# Fitting a nanobody to bacterial single-stranded DNA-binding protein

How does a binder grip a surface that is comfortable in water? This site on bacterial single-stranded DNA-binding protein combines a helix bearing both acidic and basic side chains with a mostly polar stretch of strands and loops that includes a tyrosine. Covering polar groups costs them their water, which a nanobody must repay through hydrogen bonds, charge pairing and close packing.

Target sequence: MFSQTFSIKERKKKVSEITIAGNLGQQPELRYAQSGKANVRLSVAVTTGRDDTKQTHWFEVKCWDTLAERMSELSKGTRVIVKGRMKEDSWETKDGQKRTKLCLYADEAGPSYRWEERGSVKQDNQAVQAVQRGFDSDQEPF

Starting nanobody sequence: QVQLQESGGGLVQAGGSLRLSCAASGNTSDIFVMGWYRQAPGKEREFVAAINRKGQTSYADSVKGRFTISRDNAKNTVYLQMNSLKPEDTAVYYCASTSQGYWGQGTQVTVSS

Modelled complex:
Amino acid sequence: MFSQTFSIKERKKKVSEITIAGNLGQQPELRYAQSGKANVRLSVAVTTGRDDTKQTHWFEVKCWDTLAERMSELSKGTRVIVKGRMKEDSWETKDGQKRTKLCLYADEAGPSYRWEERGSVKQDNQAVQAVQRGFDSDQEPF
Amino acid sequence: QVQLQESGGGLVQAGGSLRLSCAASGNTSDIFVMGWYRQAPGKEREFVAAINRKGQTSYADSVKGRFTISRDNAKNTVYLQMNSLKPEDTAVYYCASTSQGYWGQGTQVTVSS
Repeated sequence: MFSQTFSIKERKKKVSEITIAGNLGQQPELRYAQSGKANVRLSVAVTTGRDDTKQTHWFEVKCWDTLAERMSELSKGTRVIVKGRMKEDSWETKDGQKRTKLCLYADEAGPSYRWEERGSVKQDNQAVQAVQRGFDSDQEPF
Repeated sequence: QVQLQESGGGLVQAGGSLRLSCAASGNTSDIFVMGWYRQAPGKEREFVAAINRKGQTSYADSVKGRFTISRDNAKNTVYLQMNSLKPEDTAVYYCASTSQGYWGQGTQVTVSS
């Protein structure tokens, strides 16, 4: 005999909070709502696995306000770190069909320098080149 | 400290054009996005247009196709070209760098019917 039907009234656990690191797949596109609230949508490629078969997983990230303005200055390919909450967005297409998509709503985000070569950001001036050569660090920091 | 100074406002008849300018002075290295906002009497201030340092732009729906924001990095100046003006565009127009909380004093644009 089944025990009572549990009405699962426990709040969902906070399983939607995640941190990802990956590379921007597209140039960020800064937008403003009618109210003046800034937003940007980022497409972040997260690669997992090693050696044999790496897999790339794509996350759609949304940033708001000041964070959106700062993140919008990054270029396609830039490595970023994002911490936030996963939420399902819903909308209707022009022909009336409902669509949903999981999005990472960023609480914190920024560029990641984990694998950036010291001074190797694509800078187009010679002064930067001279400085880069002067302190080349091929070794891991640790 | 950053100062934002608007210019180019005035009276224009419907269908006409105006070009607003916003010159930024002071320590502008932390200004990432410059934008235009407007406030009509009795209404909340609303977003009009914005441009970032890479030249990417955003516009309010009510002005798309009529207004063009542009940036002259050498002059630290942002422009708003306003074409096909309507009486509904009458407002005080503010230049802003909202991330840093900088606002200009505003310039009046009045569009007569």

The structures and the effect of every substitution are inferred by computation, not measured. Each round modifies the parent sequence, meaning the best design so far. Target residues are marked as such, and all others belong to the nanobody.

1. Would the S99A variant bind the target more weakly than the parent sequence, or more strongly? Probably neither, as the two are predicted to be roughly equal. S99 in CDR3 rests against target T66 and hydrogen-bonds to target E69. Alanine keeps the packing and gives up the bond, which suggests that the hydroxyl adds little. The parent sequence stays unchanged.

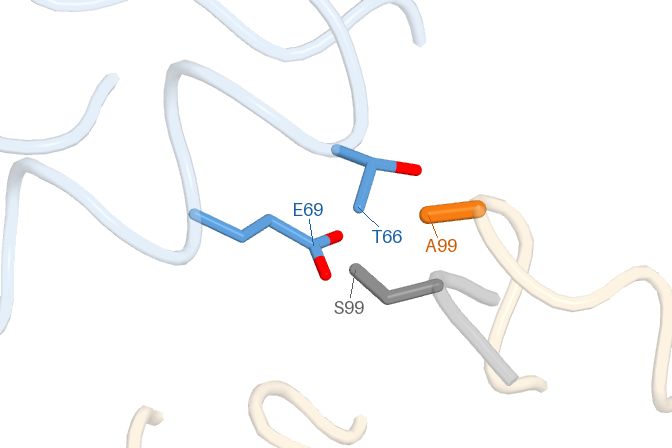
S99A is shown with the old side chain in gray, the new one in orange, and target T66 and E69 in blue. Dashes in these pictures mark polar contacts in a single prediction; a bond that most other predictions lack is treated as absent in the text.

2. What do F32R, K54Y and S58K together mean for binding? Greatly reduced binding is predicted. In the parent sequence, F32 in CDR1 lies against target R70 and E73. In CDR2, K54 touches target E73 and hydrogen-bonds to target S75, while S58 bonds to the backbone of target Y32. The variant cannot be placed reliably, so no single cause emerges, and it is dropped.

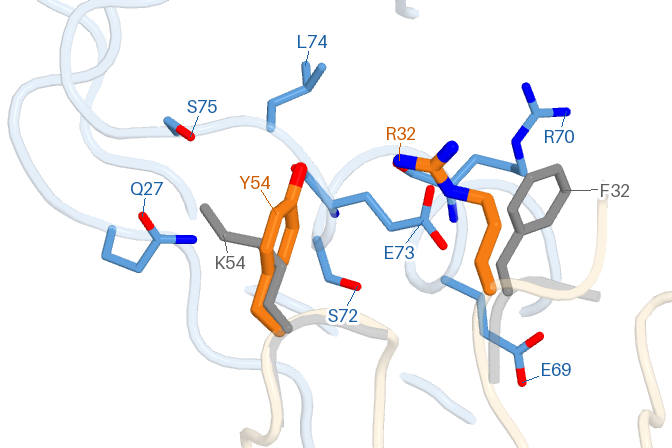
K54Y and F32R are overlaid on the parent pose near target R70, E73 and S75.

3. Do R53H, K54L and Q56N make this nanobody stickier to the target? No, it is predicted to be less sticky. Both H53 and L54 still touch target E73, but CDR2 loses three polar links: the R53 salt bridge to target E73, the K54 hydrogen bond to target S75 and the Q56 bond to the backbone of target P28. Packing alone seems a poor replacement, and the set is discarded.

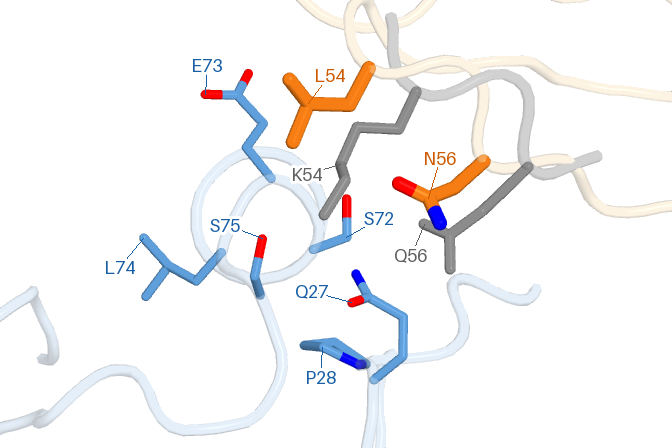
K54L and Q56N appear with target Q27, P28, S72, E73 and S75.

4. Do F32Y, S58N and S99G disrupt association with the target? Yes, predicted association weakens. The substitutions add a hydroxyl to the ring beside target R70 and E73, replace the serine bonded to target Y32, and remove the side chain that meets target T66 and E69. The resulting pose is too uncertain to show which matters, and none is kept.

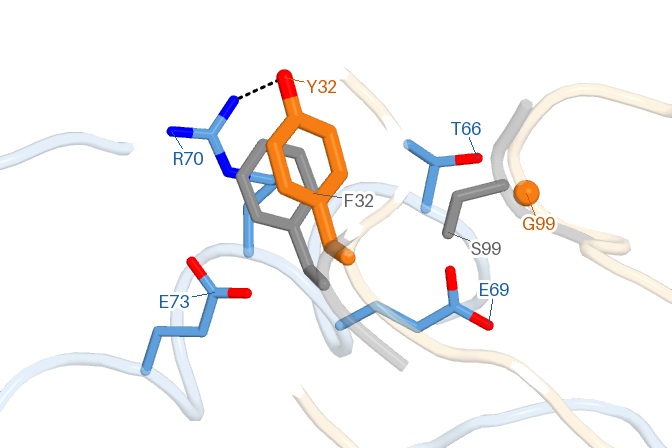
F32Y and S99G appear with target T66, E69, R70 and E73.

5. Do V33N, S58E and T98R weaken or strengthen binding? They are predicted to weaken it sharply. V33 in CDR1 packs against target Y32 and E69, S58 bonds to the target backbone, and T98 in CDR3 only grazes target E69. More polar groups around the target tyrosine may be costly to bury, but there is no dependable pose to check this against. The parent sequence stands.

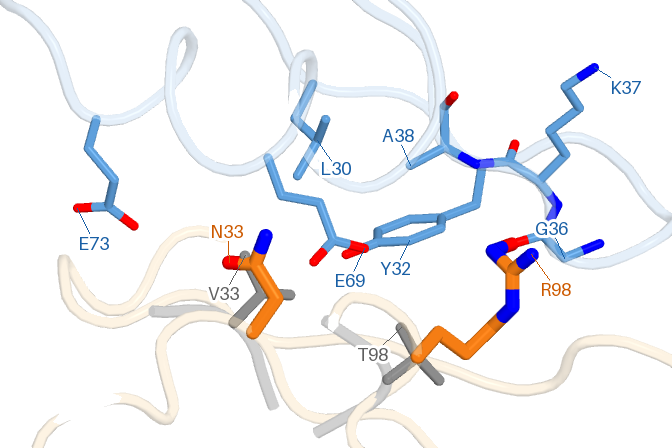
V33N and T98R are drawn with target Y32, G36 and E69.

6. Would the V33I variant bind more weakly or more strongly? More weakly, according to the prediction, so valine stays. Isoleucine adds just one carbon where valine meets target Y32 and E69. The variant's placement is uncertain, but a penalty for so conservative a change suggests that space here is tight.

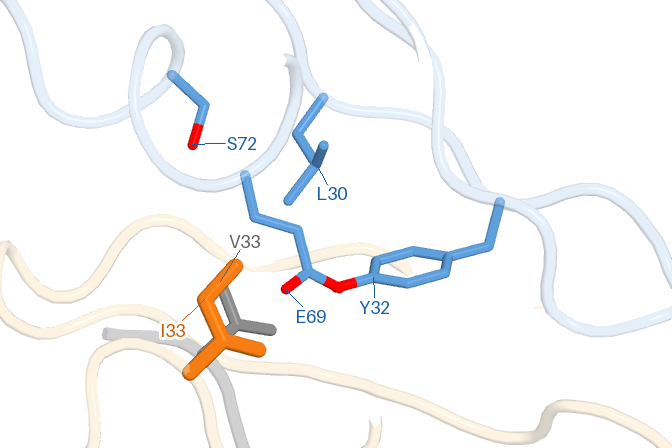
V33I is drawn with target L30, Y32, E69 and S72.

7. What is the consequence of F32L for binding? Enhanced binding is predicted. Phenylalanine lies against target R70 and E73, whereas leucine lies against target E69 and R70. Framework E46 also gains a hydrogen bond to target Q34, although R53 now sits near the like charge of target R70. A smaller, branched side chain may let the nanobody settle better against the helix. F32L enters the parent sequence.

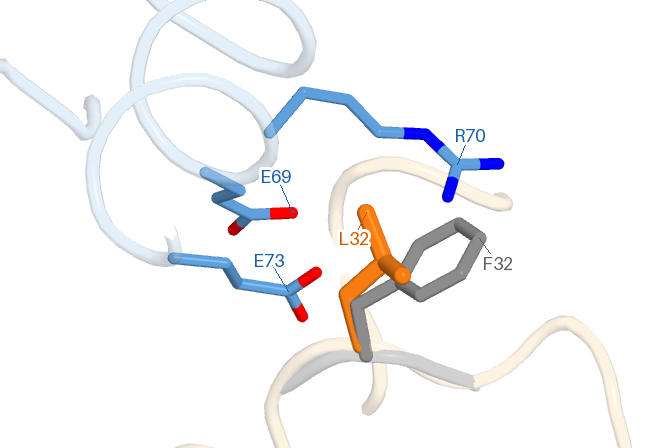
F32L appears with target E69, R70 and E73, with the earlier nanobody overlaid on the variant's pose.

8. Do L32F, V33P and S99L make the nanobody stickier? No, it is expected to be far less sticky. The restored F32 finds no stable contact, and P33 keeps target E69 but loses target Y32. L99 packs against target E69, giving up serine's hydrogen bond and its contact with target T66. Proline may also distort CDR1, though the three effects cannot be separated. None is retained.

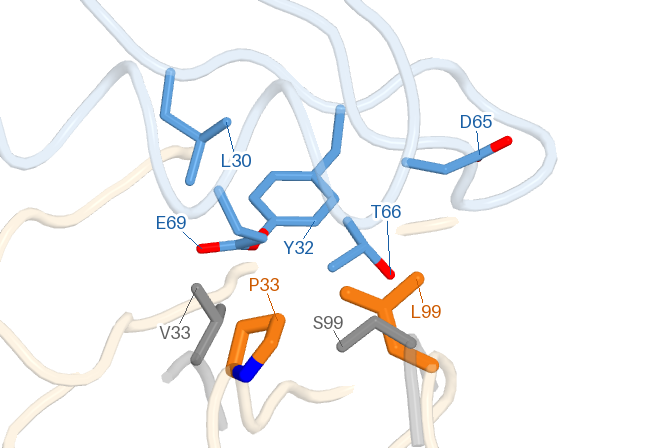
V33P and S99L are shown with target Y32, T66 and E69.

9. Do S29F, L32F and G55E disrupt association? Yes, the modelled association is weaker. Neither position 29 in CDR1 nor position 55 in CDR2 holds a lasting contact before or after. F32 touches target R70 but lacks leucine's contact with target E69. Round 7 makes this reversal the likeliest cause, and the parent sequence is retained.

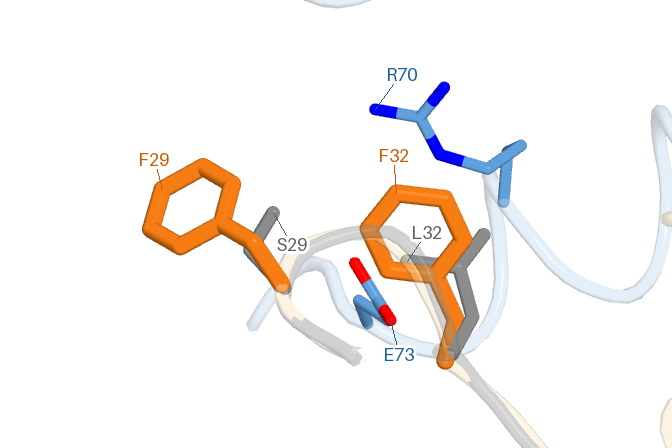
L32F and S29F appear with target R70 and E73, with the earlier nanobody overlaid on the variant's pose.

10. Do L32W, R53W and Q56Y weaken or strengthen binding? They weaken predicted binding severely. Bulky rings replace the leucine against target E69 and R70, the arginine paired with target E73, and a glutamine that brushes target Q27, P28 and S72. Crowding and loss of the charge pair are plausible reasons, although no trustworthy pose emerges. The set is dropped.

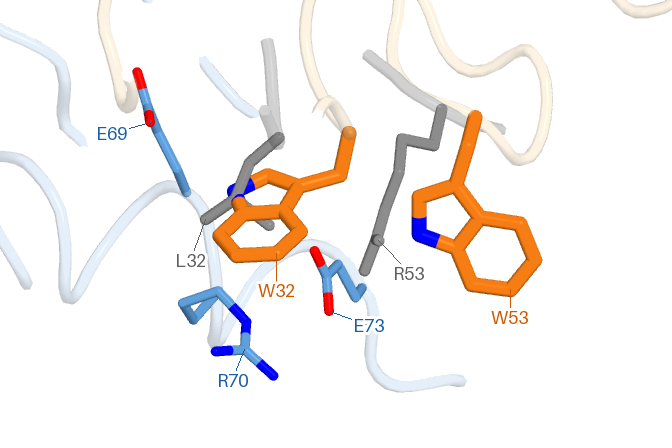
L32W and R53W are shown with target E69, R70 and E73.

11. Would a variant with V33A, T57P and S99A bind more weakly or more strongly? More strongly, by prediction. A33 gives up valine's contact with target Y32, but still packs against target E69 and now hydrogen-bonds to it through the backbone. A99 trades serine's bond to target E69 for a backbone bond to target T66 and packing against target D65. Position 57 in CDR2 has no stable contact either way. Elsewhere, N52 bonds to target S72, Q100 bonds to target T66 and R53 gains packing against target E73, while E46 loses its bond to target Q34. The smaller residue at 33 may allow a closer approach, though it is not tested alone. All three substitutions carry forward.

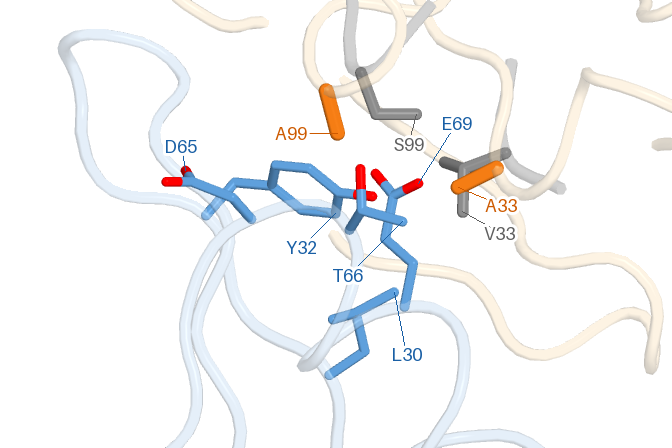
V33A and S99A are drawn with target Y32, D65, T66 and E69.

12. What do L32Y, N52L and S58F mean for binding? Much reduced binding is expected. The new tyrosine hydrogen-bonds to target R70 but leaves target E69, and L52 in CDR2 loses the bond to target S72. F58 packs against target L30 and Y32 without serine's bond to the backbone of target L30. The A33 backbone bond and the R53 salt bridge also vanish, as though the added bulk displaces the loops from the helix. The parent sequence stands.

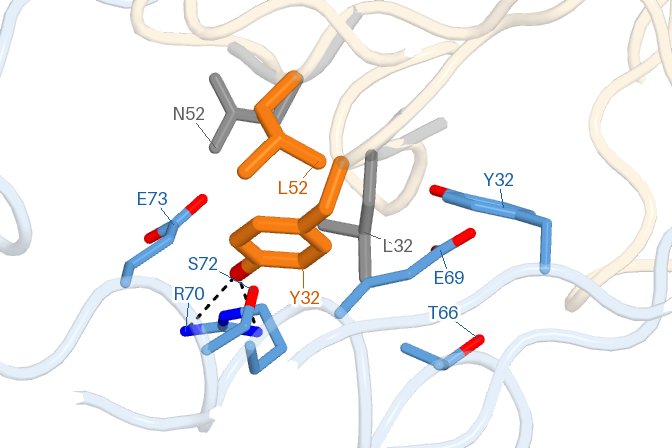
L32Y and N52L appear with target E69, R70 and S72, with the earlier nanobody overlaid on the variant's pose.

13. Does R53K make the nanobody stickier? No, it is computed to be less sticky. Lysine still packs against target E73 and remains near target R70, but the salt bridge to target E73 is gone. Positive charge alone seems insufficient, perhaps because the pairing needs arginine's longer reach and broad guanidinium group. R53 stays.

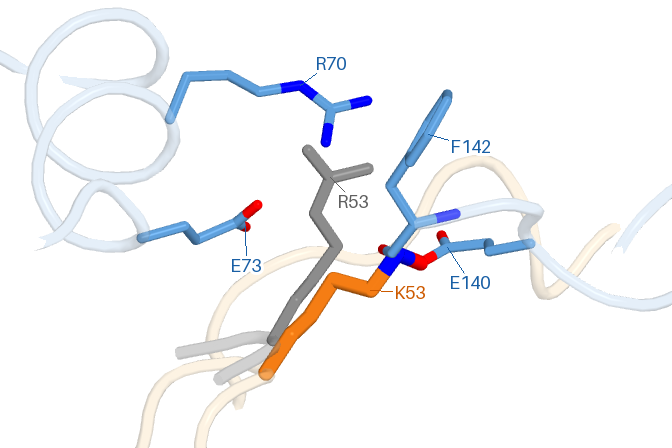
R53K is shown with target R70 and E73.

14. Do S58A, T98N and G101E disrupt association? No, they are predicted to promote it. A58 keeps its packing against target Y32 while giving up the bond to target L30. In CDR3, position 98 shifts from grazing target G36 to grazing target T66 and E69, and position 101 still has no stable contact. The gains lie between them: the A99 backbone bonds to target E69, and Q100 exchanges its bonds to target T66 and E69 for packing against target G36 and a bond to that residue's backbone. CDR3 seems to settle more favorably, but no single substitution can be credited. All three join the parent sequence.

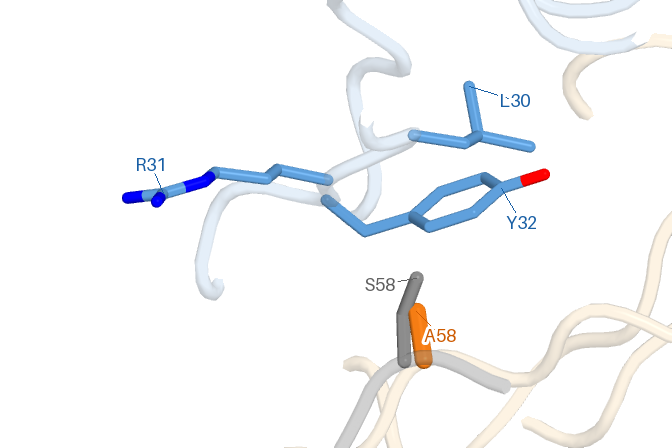
S58A is drawn with target L30, R31 and Y32.

15. Does A99R weaken or strengthen binding? It is predicted to weaken it greatly. Alanine fits against target D65 and T66 with its backbone bonded to target E69, whereas arginine offers only a hydrogen bond to target T66. Q100 gains a bond to the backbone of target S35, but L32 loses contact with target T66, and A33 and framework Y37 lose their bonds to target E69 and G36, respectively. Bulk apparently outweighs any attraction to the nearby acids, so alanine stays.

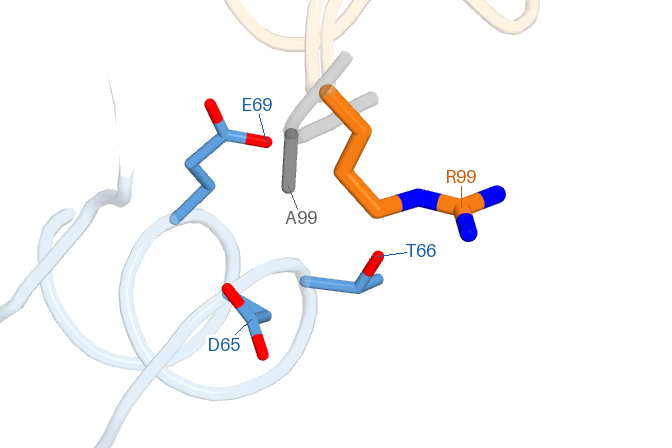
A99R is shown with target D65, T66 and E69.

16. Would a variant with N52I, Q56P and N98D bind more weakly or more strongly? Far more weakly, the prediction says. Isoleucine cannot make the side-chain hydrogen bond that N52 offers target S72, echoing round 12. Q56 and N98 make only glancing contacts, but proline could bend CDR2 and aspartate could repel target E69. With the pose unresolved, these remain guesses, and the set is discarded.

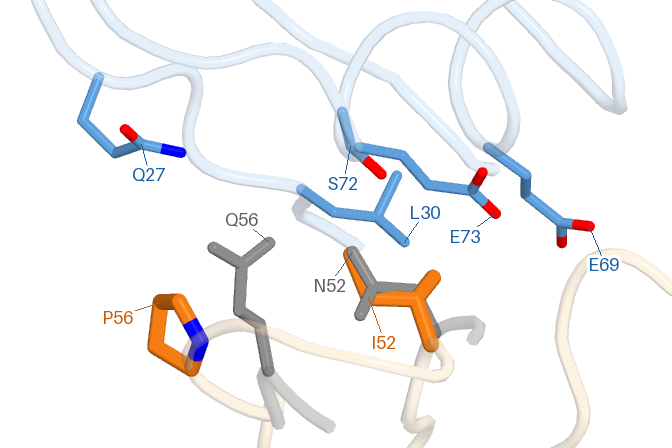
N52I and Q56P are overlaid on the parent pose near target Q27, E69 and S72.

17. What is the consequence of A33L, R53K and N98L for binding? A large reduction is predicted. R53K is already unfavorable alone, and L33 may crowd the spot where alanine meets target E69. L98 replaces a residue that only skims target T66 and E69. No reliable pose shows how the loss is shared, and none of the three is kept.

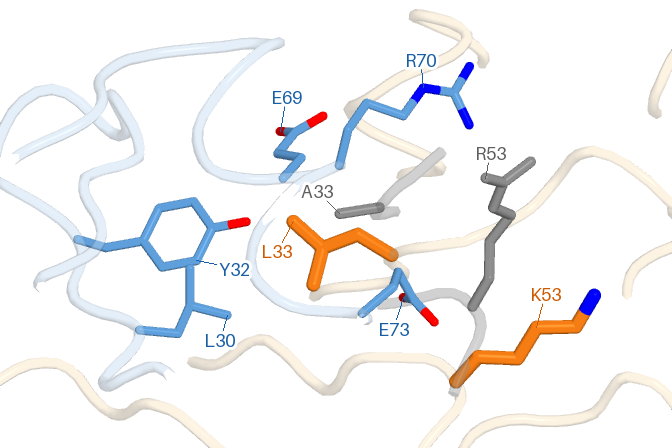
A33L and R53K are drawn with target Y32, E69, R70 and E73.

18. Does A33G make the nanobody stickier? No, it is modelled as less sticky. Glycine preserves the backbone hydrogen bond to target E69 but loses the packing against it. Alanine's methyl group probably fills useful space, and glycine may also loosen the loop. A33 stays.

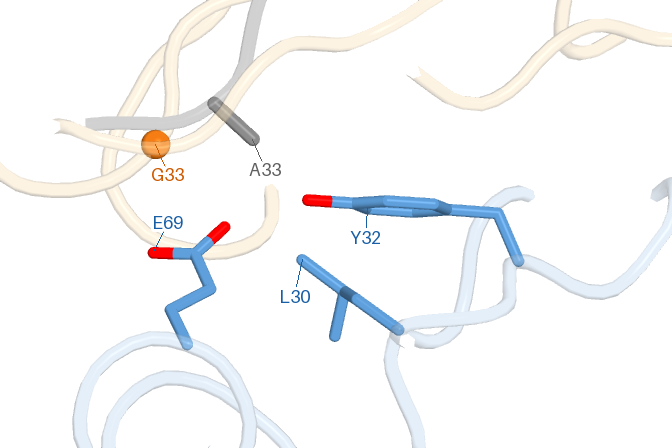
A33G is shown with target L30, Y32 and E69.

The best design overall comes from round 14. It carries F32L, V33A, T57P, S58A, T98N, S99A and G101E, has a confidently modelled interface, and is predicted to bind far better than the starting nanobody.

Final sequence: QVQLQESGGGLVQAGGSLRLSCAASGNTSDILAMGWYRQAPGKEREFVAAINRKGQPAYADSVKGRFTISRDNAKNTVYLQMNSLKPEDTAVYYCASNAQEYWGQGTQVTVSS

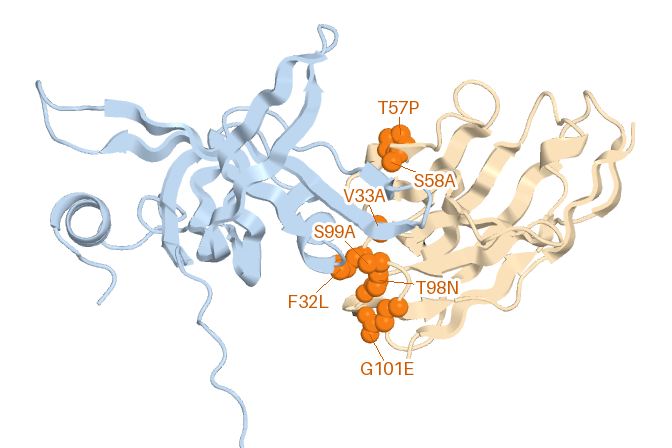
The final complex shows the target in pale blue and the nanobody in pale orange, with side chains that differ from the start as orange spheres.

Along the target helix, the predictions favor compact side chains that let the nanobody backbone come close. Alanines at 33 and 99 both pack against the target and offer backbone hydrogen bonds to target E69, while leucine at 32 covers target T66, E69 and R70. CDR2 supplies the polar partners: asparagine at 52 for target S72 and arginine at 53 for target E73, with K54 packing alongside.

On the neighboring strands and loop, the favored design surrounds target Y32 with nonpolar F47, A50 and A58. E46 and the F47 backbone hydrogen-bond to target Q34, while Y37 and Q100 bond to the backbone of target G36.

The predictions argue against an aromatic ring at 32, either extra bulk or glycine at 33, lysine at 53 and arginine at 99. Hydrophobic residues at 52 and large or charged ones at 58 also look unfavorable, though they appear only alongside other substitutions.